# Designing a minibinder for Reticulocalbin-3

Target, Reticulocalbin-3: MKFTFVFLISFFIFKCESTPKDRVIKESDLSSENHNENDVHNKEYDHEAFLGKEDARRFEELTPEESKKRLGELYNKVDTDNDGFVTTEELKQWIKFTQNKYIWNDAKEQMKQNDLNKDDFVTFDEYKKGTYGFADEGNIAHYKDMIARDERRFKLADTDNDGRLSREQFASFLHPESDDNMKPLVVQETLEDIDKNKDGSISLDEYIGDLWPEEDRVAGNEPEWVKSEREQFTNYRDINKDGKMDKEEVAAWILPPDYDHITSEAQHLISEADTDDDGKLTKSEVVEKYDLFVGSQATDFGEALKYKHDEM

Starting binder: MDRRDIRNRAVYYLILFRRKLRRLIFLHRGRHHHESLREIFKKFVKKYGFYFRRFFFFYRALN

Modelled complex:
């Protein structure tokens, strides 16, 4: 499968994320390249570093010894009954813990910037001023749709309706996809982003146009991955076969109720690391298979092992 | 594992990642007219790499 649309967006991020462990050198290289040519083609078809950066990322995570040590520390936190075994259920909780830790740390950092009176709450006026305060009255109109969506999201996150967000509510505001009560908003925002003619449904052309924008298209043949996405739309996204996805079909597409990817990941990790087939993982089994765990959601693909001790 | 579920998760994280990226770029260029796209991406990677790593994981799992 060709990854052309993925390469466009992934390349921008991969040049930054997949630099070698010697980040200063790689950032200097990227800065030099960006000045020369990428300003003309700032969002398109720069593939030359992609696959090499992938290998460099694997090489640069942590040393094997550091990875094993920190993975063992994380294991100890997950083995909550201290019986020396991690079950599938504890591993599911491990994956959830890692995701929640990122969300909580981000909310903590954003709170420092927005909670001006240090009372551990953020009002919408504080958030709006911190986010859009650079715009004067003549320019604020450019942001009116974003402000309106922010206010809608804020009101949904304000579950006790006191006009301000606690840190937990602010985490849900920043990351609505992480809060079950806010998932309908995620569906609505997804629909709004793709539904260009605002008829309340996503046509095939709108679906493909979002995934493969006109600026990425070159005269000639449609890529195979685009043909595959047309088939996905026709066969699986458009459930009632009316040629469009309505809000319920968008929800079924992005929030399928019958798939639990966390359980699937936990079962895969057990299957690959459980050398004595007892359905449980010892610390030794986890540490011995550190590459498996560093390449998984259990460690946020290694990033959770890099947290400072006081942020754990 | 159903390949449709893997594809749906990949597209989901792509959409989330794009939404956060577009927002960051739009706000950042409004504040700092001179900053390069590279500098914006460095800030984005620090803040939102979580979503991209999941996109890339599920995307690679299709192959």
């Amino acid at each position: 499968m060709k990854f052309t649309f993925v390469f466009l967006i992934s390349f921008f991020i991969f040049k930054c994320e997949s630099t070698p462990k010697d980040r200063v050198i790689k950032e200097s290289d990227l800065s030099s390249e960006n000045h020369n040519e990428n300003d003309v083609h700032n969002k398109e078809y720069d593939h030359e570093a992609f696959l090499g950066k992938e290998d460099a990322r694997r090489f640069e995570e942590l040393t094997p010894e550091e990875s094993k040590k920190r993975l063992g520390e994380l294991y100890n936190k997950v083995d909550t009954d201290n019986d020396g075994f991690v079950t599938t259920e504890e591993l599911k909780q491990w994956i959830k813990f890692t995701q929640n830790k990122y969300i909580w740390n981000d909310a903590k950092e954003q709170m420092k910037q927005n909670d001006l009176n240090k009372d551990d709450f953020v009002t919408f006026d504080e958030y709006k001023k911190g986010t859009y305060g650079f715009a004067d009255e003549g320019n604020i109109a450019h942001y009116k749709d974003m402000i309106a969506r922010d206010e809608r999201r804020f009101k949904l996150a304000d579950t006790d309706n006191d006009g301000r967000l606690s840190r937990e509510q602010f985490a849900s505001f920043l990351h609505p996809e992480s809060d079950d009560n806010m998932k309908p908003l995620v569906v609505q925002e997804t629909l709004e982003d793709i539904d260009k003619n605002k008829d309340g449904s996503i046509s095939l052309d709108e679906y493909i146009g979002d995934l493969w924008p006109e600026e990425d298209r070159v005269a000639g043949n449609e890529p195979e991955w685009v043909k595959s996405e047309r088939e996905q739309f026709t066969n699986y996204r458009d459930i009632n076969k009316d040629g469009k996805m309505d809000k319920e079909e968008v929800a079924a597409w992005i929030l399928p109720p019958d798939y639990d990817h966390i359980t699937s990941e936990a079962q895969h990790l057990i299957s690959e690391a459980d050398t004595d087939d007892d359905g449980k993982l010892t610390k030794s089994e986890v540490v011995e298979k550190y590459d498996l765990f560093v390449g998984s959601q259990a460690t946020d693909f290694g990033e959770a092992l890099k947290y400072k001790h006081d942020e754990m | 594992m159903d390949r449709r579920d893997i594809r749906n998760r990949a597209v989901y994280y792509l959409i989330l990642f794009r939404r956060k990226l577009r927002r960051l770029i739009f706000l950042h260029r409004g504040r700092h007219h001179h900053e390069s796209l590279r500098e914006i991406f460095k800030k984005f990677v620090k803040k939102y790499g979580f979503y991209f790593r999941r996109f890339f994981f599920f995307y690679r799992a299709l192959n």

Every structure and outcome here is a structural model's prediction, plausible but not confirmed by experiment.

## The two binder helices

What happens when the starting binder takes Y12F, V45T and Y51E?

The variant is disfavored by the calculation, so the start remains the working design. Binder Y51 hydrogen-bonds to target H175 and E177, whereas E51 loses those bonds and puts a negative charge beside E177, a likely source of the penalty. Binder F12 broadens its contact from target I254 to include E177, V186 and L255, while position 45 has no lasting contact in either form.

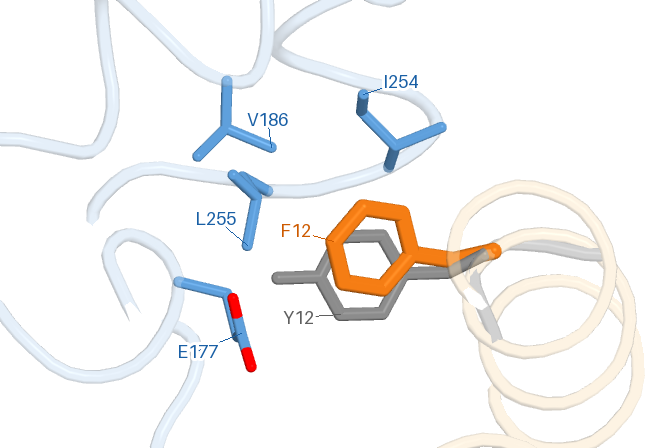
Y12F is shown with the old side chain in gray, the new one in orange, and target E177, V186, I254 and L255 in blue. In every panel, a dashed line is a polar contact in that particular model; the text follows the consensus of the predictions, so the two can differ.

How does the binder respond to R9T with F57L?

The pair is predicted to diminish binding. Binder position 9 only grazes the target before and after, but L57 leaves target F301, the partner of F57, for H261 and Q297. Losing that aromatic pairing may be costly. The binder also shifts, pulling its V11 off target W253, and neither substitution can be blamed alone.

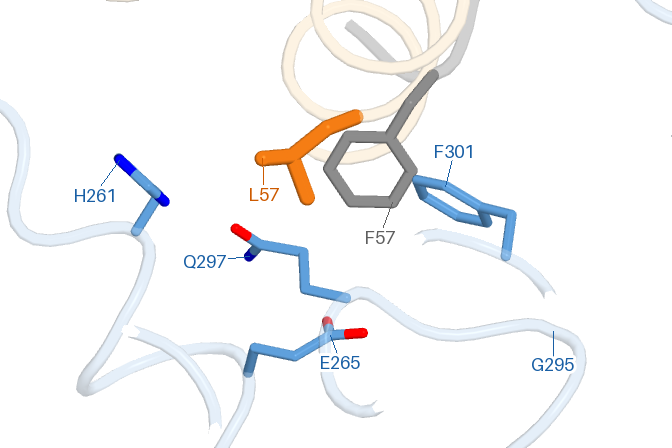
F57L is shown with target H261, Q297 and F301.

What do R7E, K20R and Y59K do together?

They are predicted to be severely damaging. In the working design, binder R7 forms a salt bridge with target E229, binder K20 forms one with target E177, and binder Y59 hardly reaches the target. The variant cannot be placed reliably, so its contacts are unknown. Reversing the charge opposite E229 is a reasonable suspect.

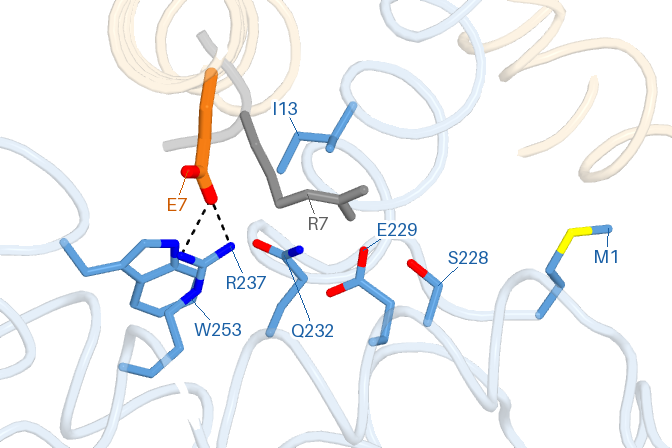
R7E is shown with target S228, E229 and Q232.

What follows from combining R38E and Y59R?

These substitutions are predicted to be tolerated, with no gain, and are not kept. Binder R38 and Y59 merely brush target E33 and K2, respectively, and their replacements find no stable partner. Even a charge reversal seems to matter little this far toward the edge.

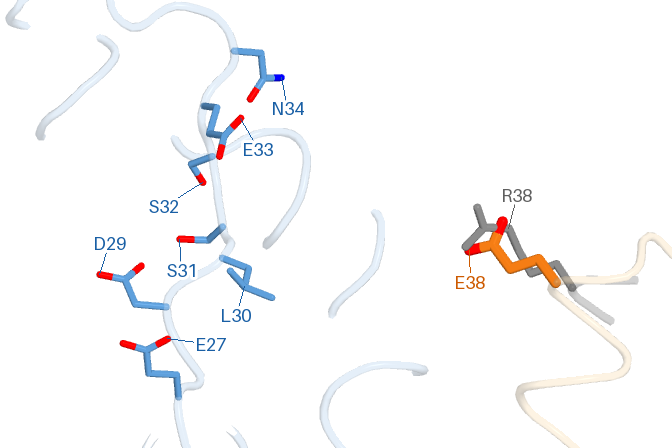
R38E is shown with target E27, D29 and E33.

## Around target D300

How does F52I with R54L fare?

The calculation disfavors it. Binder R54 forms a salt bridge with target D300 and lies against F301, while L54 simply rests on target Q297. Binder position 52 makes no persistent contact either way. The likelier cause is therefore the hydrocarbon side chain at 54, which cannot satisfy its polar neighbors.

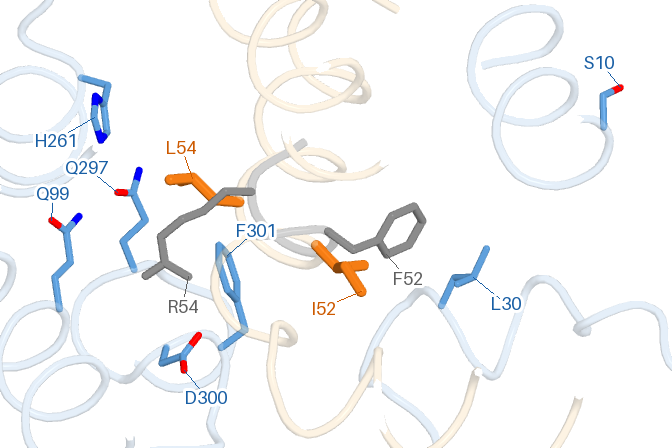
R54L and F52I are shown with target S10, Q297, D300 and F301.

What if the binder takes R54Q, together with F41I?

This variant is predicted to be tolerated, and the working design is unchanged. Binder Q54 also gives up target D300, but its amide hydrogen-bonds to target Q297. Binder position 41 stays off the interface. A replacement polar bond may thus make up for the salt bridge.

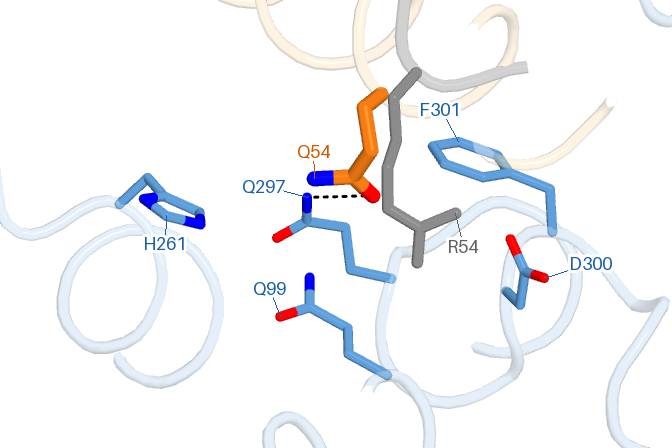
R54Q is shown with target Q297, D300 and F301.

What is the effect of R31W and R53F?

Binding is predicted to diminish sharply. Binder R53 holds target D300 through a salt bridge and a backbone hydrogen bond, whereas F53 touches only target F301. Binder W31 keeps target F134 and reaches target F50, but loses the bond from R31 to the backbone of target T131. Both substitutions trade polar bonds for aromatic contact, and either could contribute.

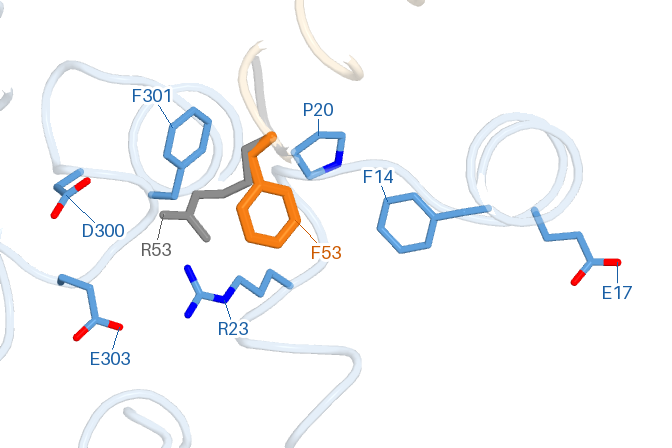
R53F is shown with target D300, F301 and E303.

## Around target W253

How do N8D and R22K affect the design?

The calculation finds them about neutral, and they are not carried forward. Binder N8 hydrogen-bonds to target R237 and leans on W253. D8 makes a salt bridge to R237 but loses W253, perhaps an even exchange. Binder K22 gives up only a faint contact with target D210.

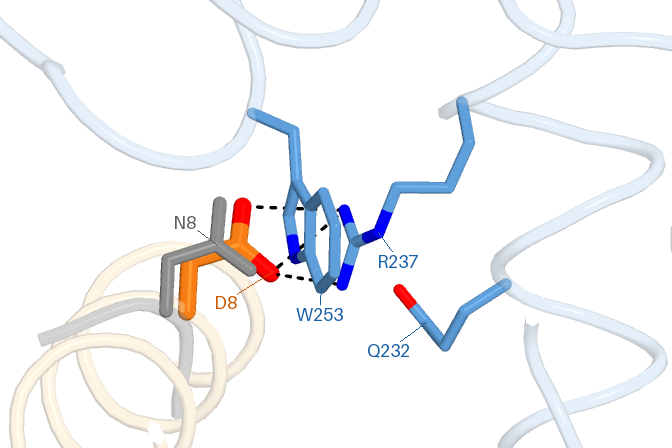
N8D is shown with target Q232, R237 and W253.

What comes of V11F with L37M?

The variant is predicted to be advantageous and becomes the working design, with both substitutions kept. Binder V11 touches only target W253, while the larger F11 also reaches L211 and E229. Binder position 37 has no settled target contact before or after. The gain probably comes from the ring filling space that valine leaves open, though F11 is not tested alone.

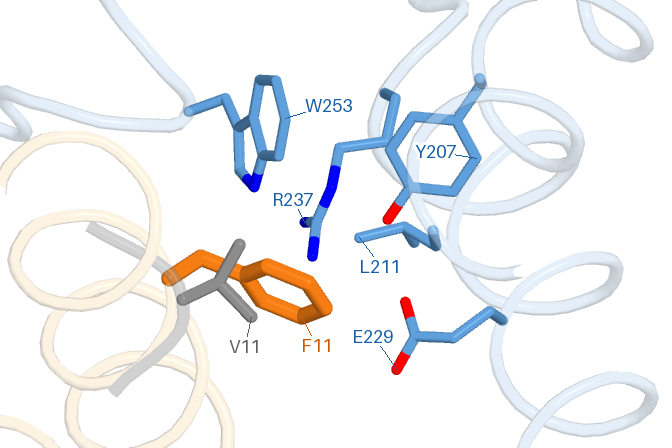
V11F is shown with target L211, E229 and W253.

## The second helix and its neighbors

What happens when this working design takes V45I and R53K?

The pair is strongly disfavored by the calculation. Binder K53 stays against target F301 but forms its salt bridge with E303, abandoning D300. Binder I45 remains clear of the target, and binder R19 loses a salt bridge with target E189 as the pose moves. Positive charge alone appears insufficient at 53, perhaps because arginine's broad guanidinium group can engage the side chain and backbone of D300 together.

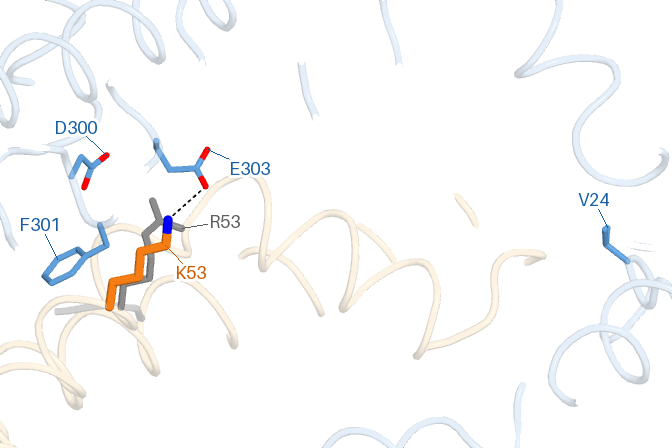
R53K is shown with target D300, F301 and E303.

How does the design respond to F41N and K42R?

They are predicted to be damaging. Neither original binder residue holds onto the target, and afterward N41 only skims target C16 and E17. The contacts do not explain the result. Since F41I appears in a tolerated variant, the binder's own fold may prefer a hydrophobic residue there.

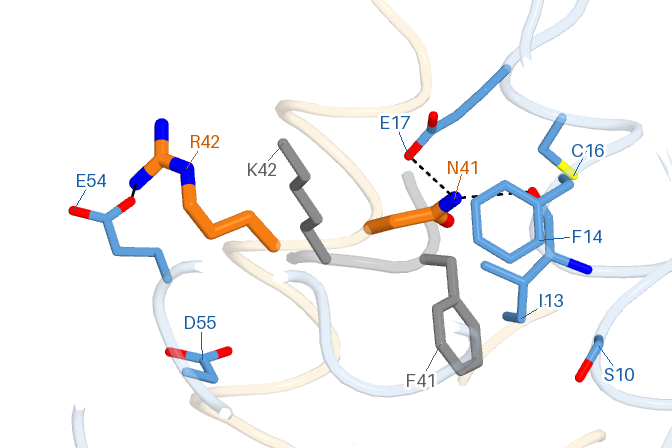
F41N and K42R are shown with target I13, F14, C16 and E17.

What do K20H and Y48F bring?

The calculation heavily disfavors this variant. Binder K20 hydrogen-bonds to the backbone of target L174 and pairs with E177, but the shorter, mostly neutral histidine scarcely reaches L174. Binder F48 loses a marginal contact with target Y102, and the shifted pose separates binder F11 from target W253. Losing lysine's reach is the more plausible trigger.

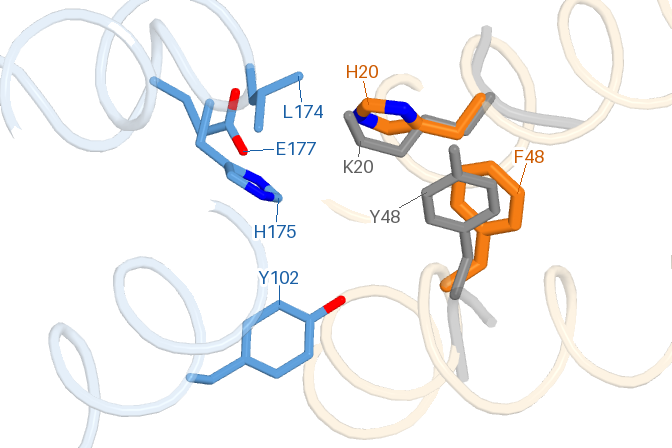
K20H and Y48F are shown with target Y102, L174, H175 and E177.

What is the result of L24Y, K42R and R54K?

The combination is predicted to be tolerated but is not adopted. Binder positions 24 and 42 stay out of regular contact with the target. Binder K54 exchanges the salt bridge to target D300 for hydrogen bonds to Q99 and Q297. As with glutamine, another hydrogen-bond donor seems able to serve here.

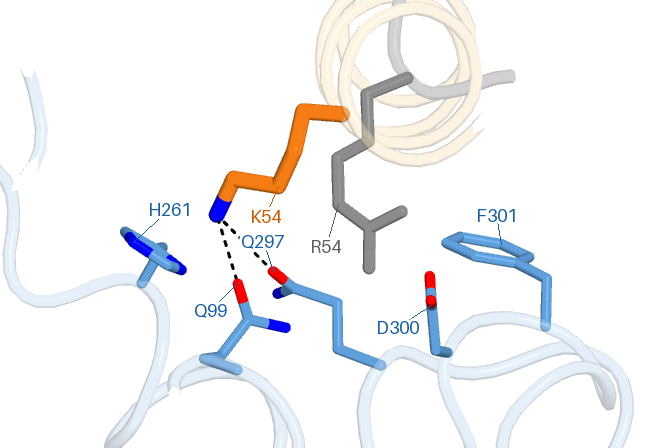
R54K is shown with target Q99, Q297 and D300.

## The flanks of the interface

How do R9D, G30A and K43R fare together?

They are predicted to diminish binding greatly. In the working design, binder R9 hydrogen-bonds to target H261, binder G30 lies just within reach of target F134 and Y143, and binder K43 has no regular partner. No trustworthy pose emerges for the variant. Losing the bond at 9 or crowding at 30 could be responsible, but the cause stays open.

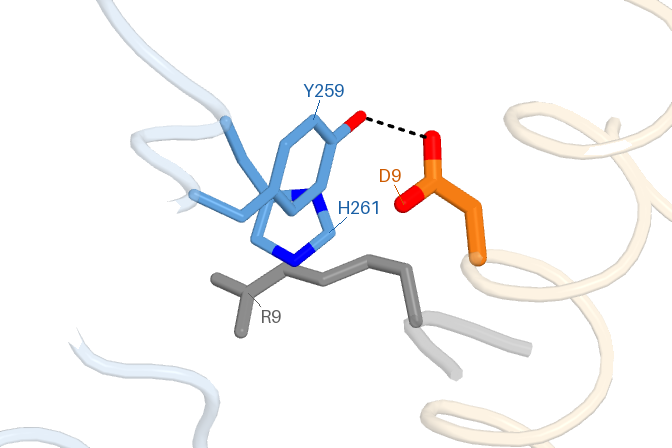
R9D is shown with target Y259 and H261.

What happens with Y12F, R31K and R47 in place of lysine (K47R)?

This variant is predicted to boost binding, and all three substitutions enter the working design. Binder R47 keeps its backbone hydrogen bond to target Y102, adding a salt bridge with D106 and contact with Q110. Binder F12 spreads from target I254 onto E177 and L255. These gains apparently outweigh the loss of the bond from binder position 31 to target T131 and of the salt bridge from binder K20 to target E177. Y12F also occurs in the disfavored variant containing Y51E, so its own contribution is uncertain.

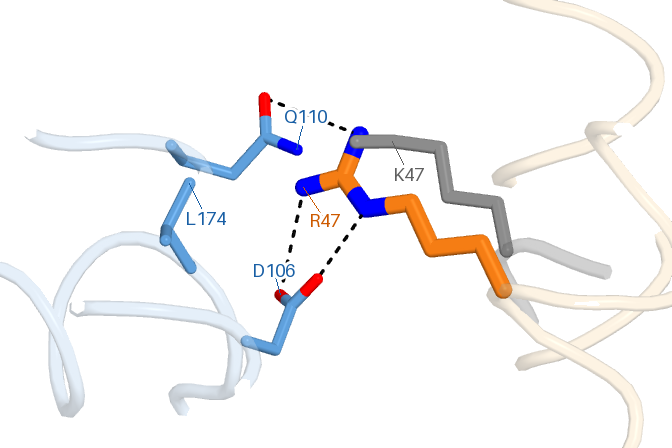
K47R is shown with target D106, Q110 and L174.

What does R53K do when paired with R54E?

The pair is predicted to be damaging and is not kept. Binder K53 retains a salt bridge with target D300 but loses the backbone hydrogen bond and the contacts with F301 and E303. Binder E54 gives up D300 and F301 and only brushes target Q297. An acid probably suits this acidic patch poorly, and lysine again reproduces only part of what R53 does.

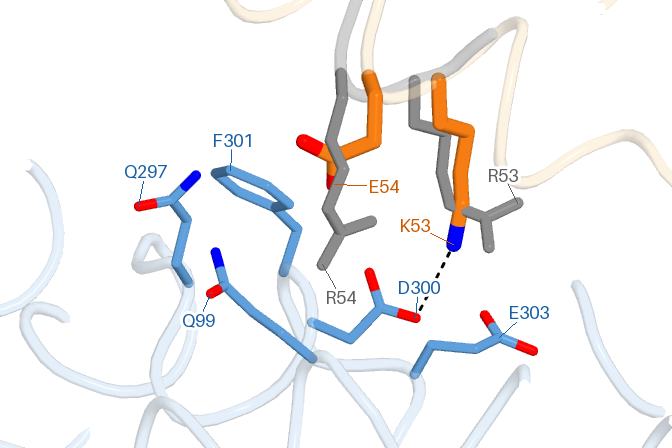
R53K and R54E are shown with target Q297, D300, F301 and E303.

## The whole interface

The best design overall is: MDRRDIRNRAFFYLILFRRKLRRLIFLHRGKHHHESMREIFKKFVKRYGFYFRRFFFFYRALN

It carries V11F, Y12F, R31K, L37M and K47R. The calculation strongly favors it over the start and models its interface with confidence.

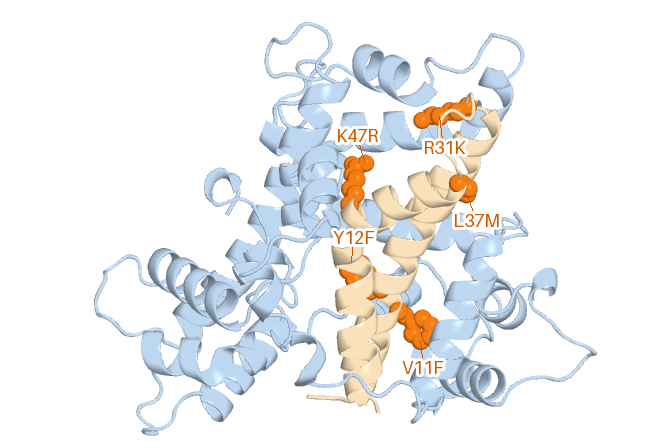
The final complex is shown with the target in pale blue, the binder in pale orange, and side chains that differ from the start as orange spheres.

Because every variant combines substitutions, the preferences of single positions are inferences. On the binder's first helix, the predictions favor phenylalanine at 11, against target L211 and W253, and accommodate another at 12, against target I254 and L255. Basic residues line the same helix: binder R7 pairs with target E229, binder R18 and R22 with target D210, binder R19 with target E189 and D193, and binder R23 with target D150. Binder K20 reaches the backbone of target L174, while binder F26 and L27 cover target Y143 and M146. Positions 18, 19, 23, 26 and 27 are never varied, so their value rests on modelled contacts alone.

On the second helix, the predictions favor arginine at 47 for target D106, tyrosine at 51 for target H175 and E177, arginine at 53 for target D300, and phenylalanine at 57 for target F301. Binder position 54 appears to accept arginine, lysine or glutamine.

The predictions argue against acids at binder positions 7, 9, 51 and 54, histidine at 20, leucine at 54 or 57, and, more tentatively, a polar residue at 41. Every variant that replaces R53 is disfavored, even when lysine preserves the charge.